# A helical minibinder against a PemK-like, MazF-like toxin

Target sequence: MPGNTPENGDVYRVYRNVTTDPAKVGKPRRPIACVAAQKADPYAWRGMARSSTDGRPQDGDLFSPHQDSLGLDKDGYWSTRWLHHVLKAKTGGLACSYLGHLTQPEKSDVLALYRNRLK

Starting binder sequence: NKEEPEKKHANRIIKILFRTKDDFDEAIKEGDLKEAKETLIAFAEILEALDEVIEELEDKKDKKEFTKEKNKIIKILKEMIKELIKKINQ

Co-folded model of the target and the binder:
Amino acid sequence: MPGNTPENGDVYRVYRNVTTDPAKVGKPRRPIACVAAQKADPYAWRGMARSSTDGRPQDGDLFSPHQDSLGLDKDGYWSTRWLHHVLKAKTGGLACSYLGHLTQPEKSDVLALYRNRLK
Amino acid sequence: NKEEPEKKHANRIIKILFRTKDDFDEAIKEGDLKEAKETLIAFAEILEALDEVIEELEDKKDKKEFTKEKNKIIKILKEMIKELIKKINQ
């Protein structure tokens, strides 16, 4: 029985081990934005992580300014290099705590970055 | 030969629980009690997800085997709690 599914644009502080590949998360916890439902895996949602240290704007990573409303105290980047499956069962718990919803235009830009990942 | 999705998820959760135990042990070793506490809570939350997926399994033999594994992992949780309390009291 799957847990809660966030809406696209919801951002969570995600403990790396509630993802399917915690080594790619790196730090124990990172902001991850929901970018899609995962139809092939009823127990997970598809997320894109944010990093304040490892952005590559020359490669198309999306700049994400610091945002007090989301508890993001440093500038950073969203990147398709950081796509994760996040377990639904812990969405909203302490292992995957809600930070907020992306505002425009960042929400649309993040979702477009995800949708264009295979082109 | 494809594995039932519930069984695949149960196996994935078990792997995640052992990785979380490793993170807990590292936090204890480093003396990072805030991280150890947060990791313990995550372990307990993830263990609840295991119990839920075990109930969704169709095969009774699989339910029994995963329940045995869950019970071993509950013992690990109890030891993690004892270790954290011991460190807090030092």

The target was a PemK-like, MazF-like toxin of a type II toxin-antitoxin system from Actinomycetes. Two helices of the 90-residue binder faced a site made mostly of loops. The first met target residues Tyr15 to Pro22, along with Asp41 and Tyr43. The second reached target Tyr15, Val18, Arg29, Tyr43 and the loop from Lys90 to Ala95.

Every structure here was predicted, and every verdict on binding was computed from those structures, not measured. Each round made substitutions in the template, meaning the best design up to that point.

## The first helix and its neighbors

Round 1 made His9Trp in the first helix, where the histidine had rested on target Tyr43. The computed result was weaker binding, so the template stayed. The larger ring reached target Thr20, Tyr43, Ala44 and Leu87, and binder Glu6 gained contacts with Tyr43. However, binder Arg12 lost its salt bridge to target Asp41, and binder Glu56 let go of Tyr43. Those losses may have offset the extra packing in this setting.

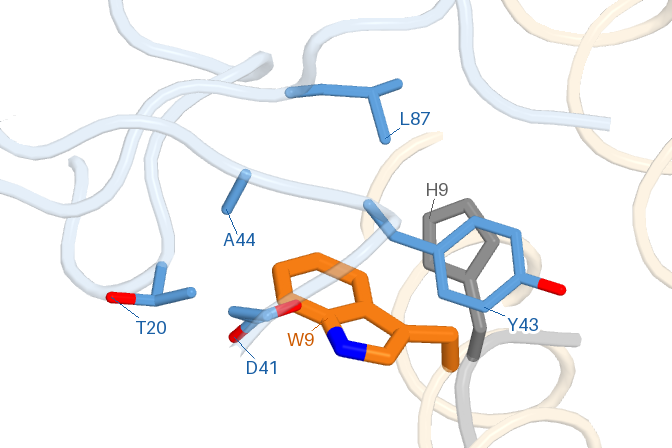
His9Trp beside target Thr20, Asp41, Tyr43, Ala44 and Leu87, with the old side chain gray, the new one orange and target residues blue. These views use one predicted model apiece and draw its polar contacts as dashes; only those that persist from model to model count as bonds in the text.

Round 2 combined Pro5Tyr, Ile16Leu, Thr20Leu and Thr39Tyr. Binder Ile16 had packed against target Asn17, while binder Thr20 had hydrogen-bonded to Asn17 and leaned on target Tyr15. Pro5 had only grazed target Tyr43, and Thr39 target Tyr15 and Arg29. Carrying these changes, the binder was predicted to attach far less firmly, and the set was dropped. No reliable complex emerged. Lost hydrogen bonding or crowding by the tyrosines could have contributed, but the effects could not be separated.

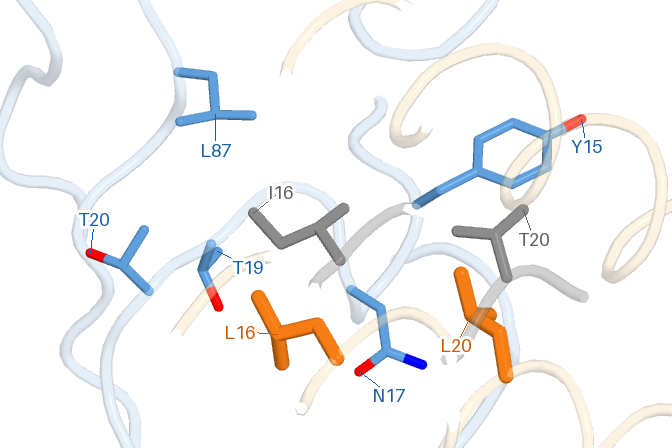
Ile16Leu and Thr20Leu near target Tyr15, Asn17, Thr19, Thr20 and Leu87.

Round 3 introduced Arg12Asp, Asp23Leu, Ala49Gly and Glu56Val. Arg12 had paired with target Asp41, and Asp23 had bonded to target Tyr15, Arg16 and Asn17. Ala49 had brushed target Ala89 and Lys90, and Glu56 had hydrogen-bonded to target Tyr43. The set seemed to diminish predicted affinity greatly and was discarded. The binder's placement became uncertain, plausibly because leucine could not replace the polar bonds of Asp23, or because the new aspartate repelled target Asp41.

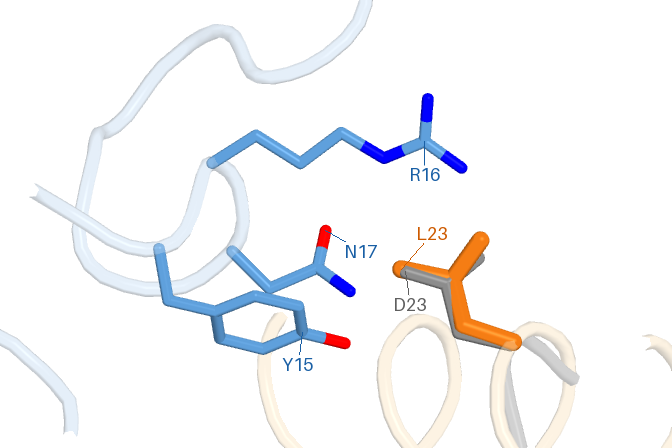
Asp23Leu, laid onto the template's pose, with target Tyr15, Arg16 and Asn17.

## The second helix and the target's Lys90 loop

Round 4 made Glu45Leu alone. This second-helix glutamate had lain against target Lys90, Gly93 and Leu94 and hydrogen-bonded to the backbone of target Leu94 and Ala95. As modeled, the substitution appeared to impair binding severely, and it was not kept. The prediction no longer settled on a bound arrangement. A carboxylate can accept hydrogen bonds from a loop's exposed backbone amides, whereas leucine cannot, so an anchor had probably been removed.

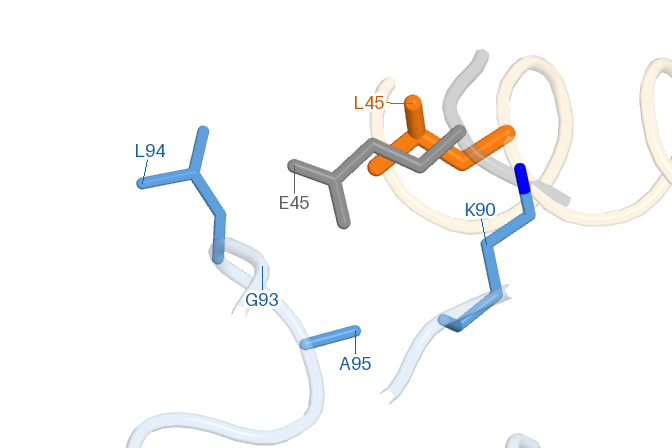
Glu45Leu at target Lys90, Gly93, Leu94 and Ala95.

Round 5 brought Glu6Lys, Glu35Gln, Glu38Arg and Glu45Asp. Glu6 had hardly met target Tyr43, Glu35 and Glu38 had formed salt bridges with target Arg29, Glu38 also with target Arg13, and Glu45 had held the loop. With these in the binder, predicted affinity fell sharply, and the template stood. There was no trustworthy structure to inspect. Arg38 would have faced like charges, and the shorter Asp45 may have fallen short of the loop despite keeping its charge.

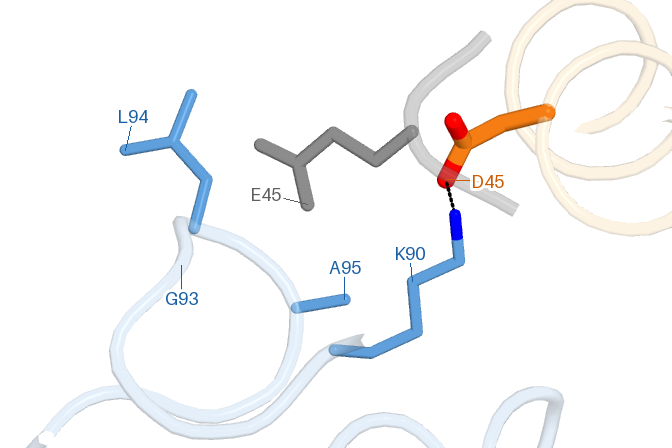
Glu45Asp with target Lys90, Gly93, Leu94 and Ala95.

## The first helix at target Asn17 and Tyr43

Round 6 made Ile16Met, midway along the first helix, where isoleucine had packed only on target Asn17. The calculation gave much tighter binding, and this design became the template. Methionine kept that contact and extended to target Val18 and Leu87. Binder Arg19 gained a backbone hydrogen bond with Asn17, although binder Thr20 lost its bond to that residue and binder Glu56 stopped packing on target Tyr43. The long, flexible, unbranched side chain probably reached nonpolar surface that isoleucine could not.

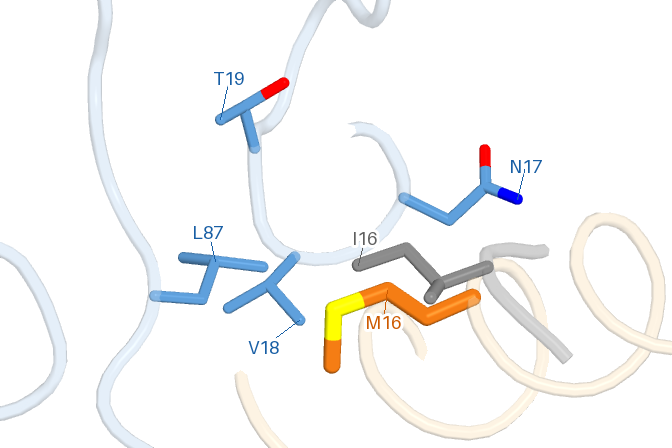
Ile16Met among target Asn17, Val18, Thr19 and Leu87.

Round 7 tried Glu6His, at a residue that now packed on target Tyr43. Carrying it, the binder was expected to attach less firmly, so Glu6 remained. Histidine preserved the packing and added a hydrogen bond to Tyr43. The contacts therefore did not explain the decline.

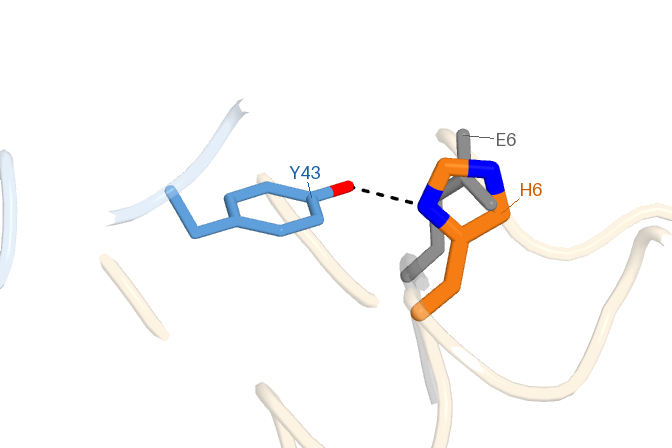
Glu6His next to target Tyr43.

## The face of the second helix

Round 8 combined Glu35Arg, Ile41Glu, Glu45Val and Val53Ala. Glu35 had paired with target Arg29, Ile41 had covered target Leu94, Glu45 had bonded to the loop backbone, and Val53 had touched target Tyr43. These seemed to diminish computed affinity drastically and were rejected. No dependable pose was found. Valine lacked the hydrogen-bonding ability of Glu45, which might have been enough, but the set also put a positive charge beside Arg29 and a negative one against Leu94.

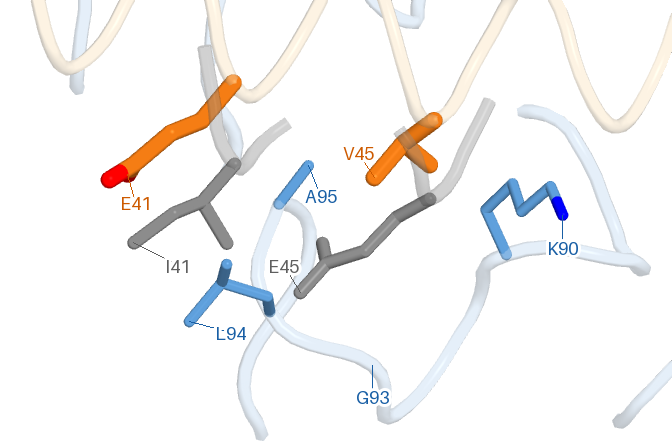
Glu45Val and Ile41Glu with target Lys90, Gly93, Leu94 and Ala95.

Round 9 made Lys8Glu, Glu35Lys, Ile41His and Glu45Tyr. Lys8 had only skimmed target Asp41, while the others had met target Arg29, Leu94 and the loop backbone, respectively. In the model, the combination appeared to impair binding heavily, leaving the template unchanged. Docking was again uncertain. A bulky tyrosine was probably a poor stand-in for Glu45, and Lys35 may have repelled Arg29.

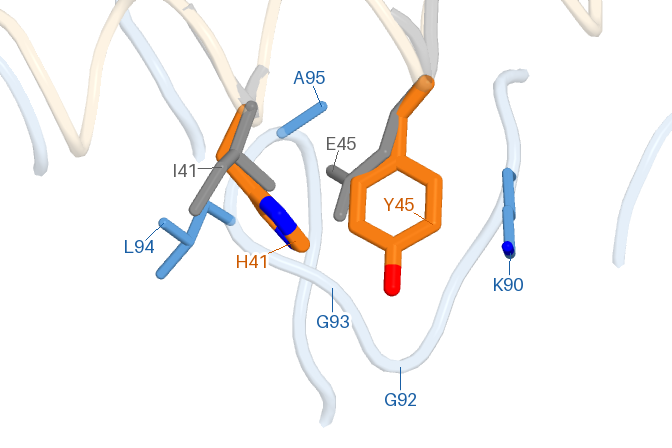
Glu45Tyr and Ile41His, laid onto the template's pose, with target Lys90, Gly92, Gly93, Leu94 and Ala95.

Round 10 introduced Glu6Leu, Met16Phe, Glu35Gln and Ile46Asp. Glu6 had touched target Tyr43, Met16 target Asn17, Val18 and Leu87, Glu35 target Arg29, and Ile46 target Tyr15 and Val18. Once they were in, predicted affinity dropped steeply, and none was retained. The complex could not be modeled with confidence. Burying aspartate against nonpolar side chains is generally costly, and a rigid phenylalanine may not have fitted where methionine did.

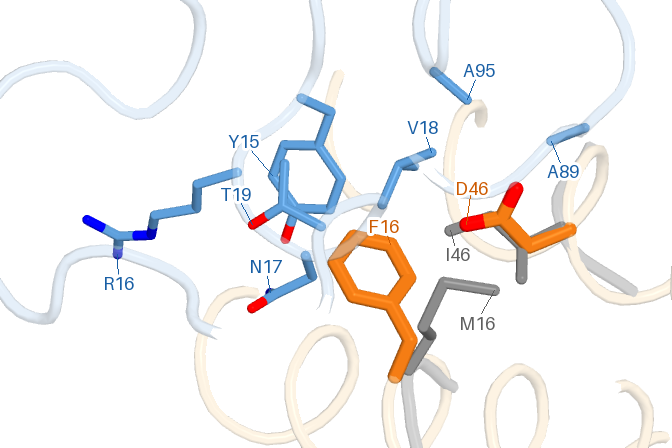
Met16Phe and Ile46Asp, laid onto the template's pose, with target Tyr15, Arg16, Asn17, Val18, Thr19, Ala89 and Ala95.

## Around target Tyr43 and the arginines

Round 11 made His9Ile, replacing the ring that lay on target Tyr43. Weaker binding was computed, and histidine stayed. Isoleucine still packed on Tyr43, and binder Glu6 gained a hydrogen bond to it. As in round 1, though, binder Arg12 parted from target Asp41 and binder Glu56 lost its bond to Tyr43, perhaps with too little gained in exchange.

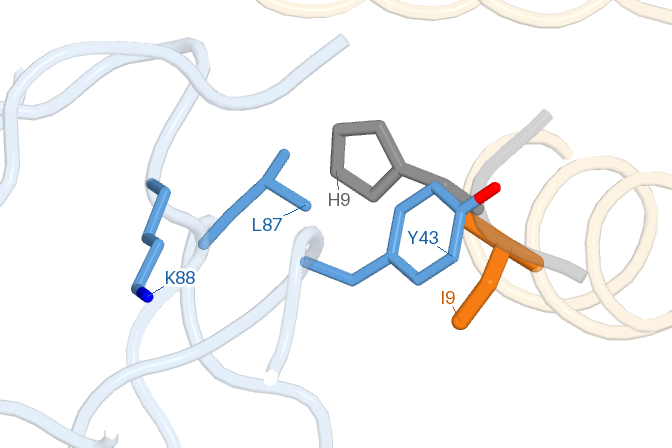
His9Ile near target Tyr43, Leu87 and Lys88.

Round 12 combined Asp23Asn, Glu35Lys, Glu38Lys and Glu48Tyr. Each original acid had formed a salt bridge: Asp23 with target Arg16, Glu35 and Glu38 with target Arg29, and Glu48 with target Lys90. So altered, the binder was predicted to attach much less firmly, and the set was abandoned. No convincing complex formed in the model. Removing negative charge and adding lysines opposite a positive surface was the likely cause, though no single bridge could be blamed.

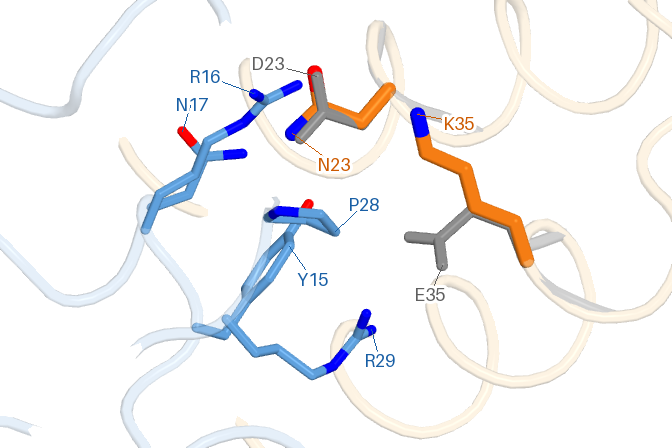
Asp23Asn and Glu35Lys, laid onto the template's pose, with target Tyr15, Arg16, Asn17, Pro28 and Arg29.

Round 13 made Glu6Asp, Glu35Asp, Glu38Gln and Glu56Arg. Glu6 and Glu56 had contacted target Tyr43, Glu35 and Glu38 had paired with target Arg29, and Glu38 had also packed on target Leu94. The group seemed to diminish predicted affinity substantially and was not adopted. Here the contacts could be read. Asp6 and Arg56 hydrogen-bonded to Tyr43, and Asp35 kept the salt bridge, but Gln38 scarcely reached Arg29. Neutralizing position 38 was thus a reasonable suspect, although it was not tested alone.

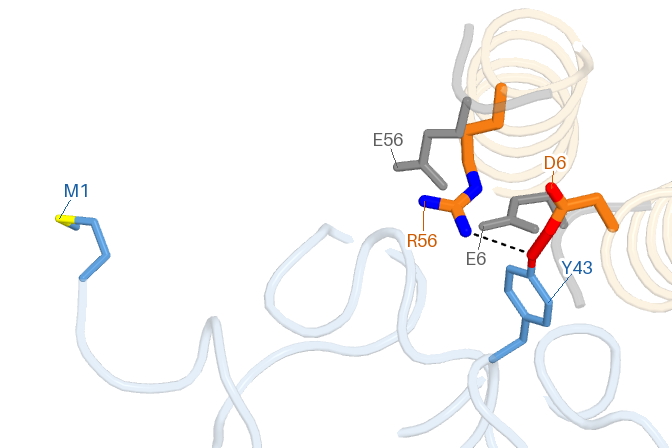
Glu56Arg and Glu6Asp with target Met1 and Tyr43.

Round 14 brought His9Tyr, Arg12Trp, Met16Ile and Glu56Tyr. His9 and Glu56 had met target Tyr43, Arg12 target Asp41 and Leu87, and Met16 target Asn17, Val18 and Leu87. The modeled changes appeared to impair binding greatly, so the template was kept. Trp12 spread over target Thr19, Thr20, Ala44 and Leu87, and both tyrosines reached the target's N-terminus. Yet the Asp41 salt bridge was gone, and Ile16 touched only Asn17. Undoing the gain of round 6 probably accounted for part of the loss.

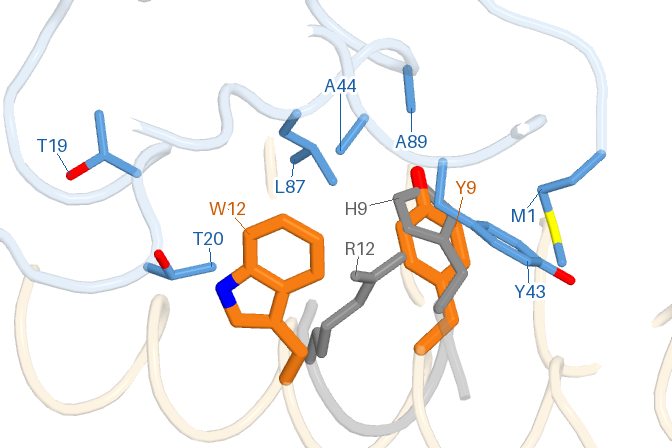
Arg12Trp and His9Tyr with target Met1, Thr19, Thr20, Tyr43, Ala44, Leu87 and Ala89.

Round 15 combined Arg19Lys, Asp23Leu, Glu38Thr and Glu56Arg. Arg19 had contacted target Asn17 and Pro22, Asp23 target Tyr15, Arg16 and Asn17, Glu38 target Arg29 and Leu94, and Glu56 target Tyr43. With this set in place, expected affinity fell a long way, and it was set aside. The binding arrangement was unresolved, possibly because the acids facing both Arg16 and Arg29 had been depleted together.

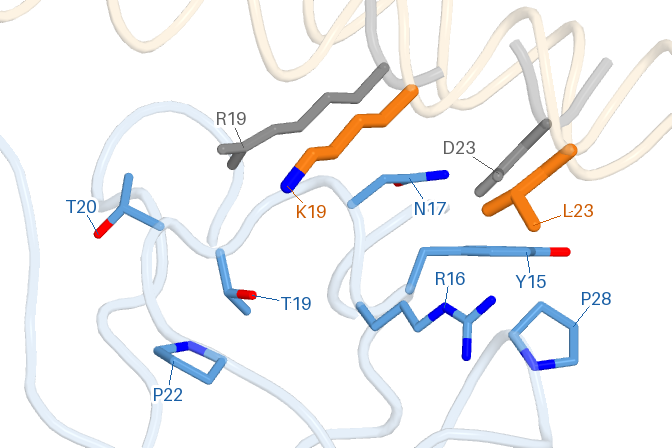
Asp23Leu and Arg19Lys with target Tyr15, Arg16, Asn17, Thr19, Thr20, Pro22 and Pro28.

Round 16 made Pro5Ile, Glu6His, His9Trp and Glu56Lys. Pro5 had packed on target Pro42, Glu6 and His9 had packed on target Tyr43, and Glu56 had hydrogen-bonded to it. Tighter binding was computed, and this became the template. Ile5, His6 and Trp9 all packed on Tyr43, His6 also hydrogen-bonded to it, and Lys56 made only glancing contact. Trp9 further reached target Thr20, Ala44 and Leu87, and binder Ile13 gained contact with Leu87.

His9Trp and Glu6His had each been unfavorable alone, on their respective templates. The cluster around Tyr43 may have worked cooperatively, but no one substitution could be credited. This design also lacked the Asp41 salt bridge and the hydrogen bond from position 56, so their loss could not fully explain rounds 1 and 11.

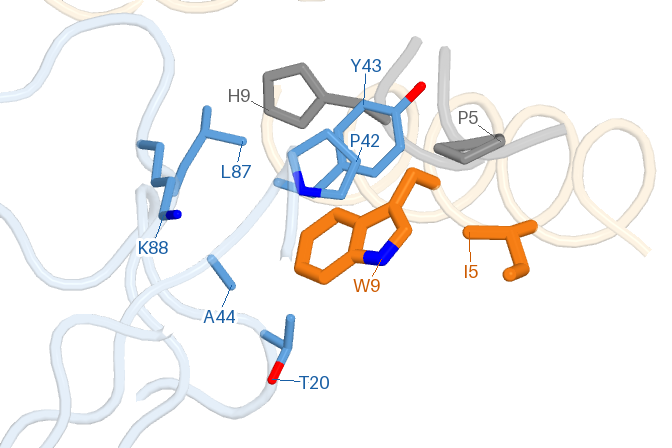
His9Trp and Pro5Ile with target Thr20, Pro42, Tyr43, Ala44, Leu87 and Lys88.

## The interface as a whole

The round 16 design was the best overall, with a confidently modeled interface and far stronger predicted binding than the start. It carried Pro5Ile, Glu6His, His9Trp, Ile16Met and Glu56Lys.

Its sequence was: NKEEIHKKWANRIIKMLFRTKDDFDEAIKEGDLKEAKETLIAFAEILEALDEVIEKLEDKKDKKEFTKEKNKIIKILKEMIKELIKKINQ

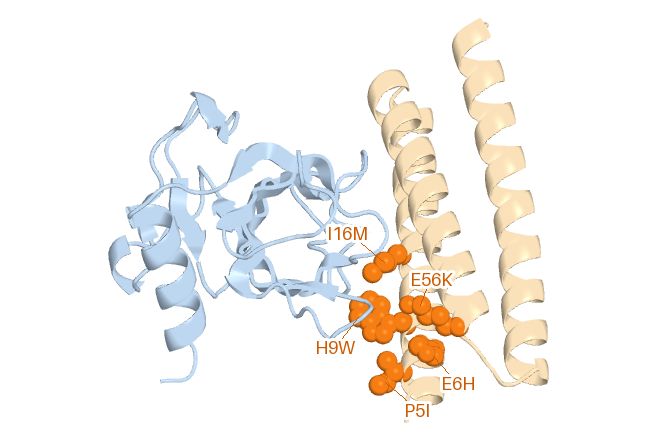
The whole final complex, with the target pale blue, the binder pale orange and side chains that differ from the start as orange spheres.

The clearest evidence came from single substitutions. The predictions favored glutamate at binder position 45, bonded to the backbone of target Leu94 and Ala95, and flexible methionine at 16, lying along target Asn17 to Thr20. Around target Tyr43 and Leu87 they favored Ile5, His6 and Trp9, but only as a group that included Lys56.

On less direct evidence, they favored acids at binder position 23, facing target Arg16, at 35 and 38, facing target Arg29, and at 48, facing target Lys90. The best design also kept nonpolar Ile41 on target Leu94, Ile46 on target Val18 and Val53 on target Tyr43. The predictions argued against replacing Glu45, neutralizing or reversing the acids, placing charge on the nonpolar contacts, and assuming that a larger side chain or an extra hydrogen bond would help by itself.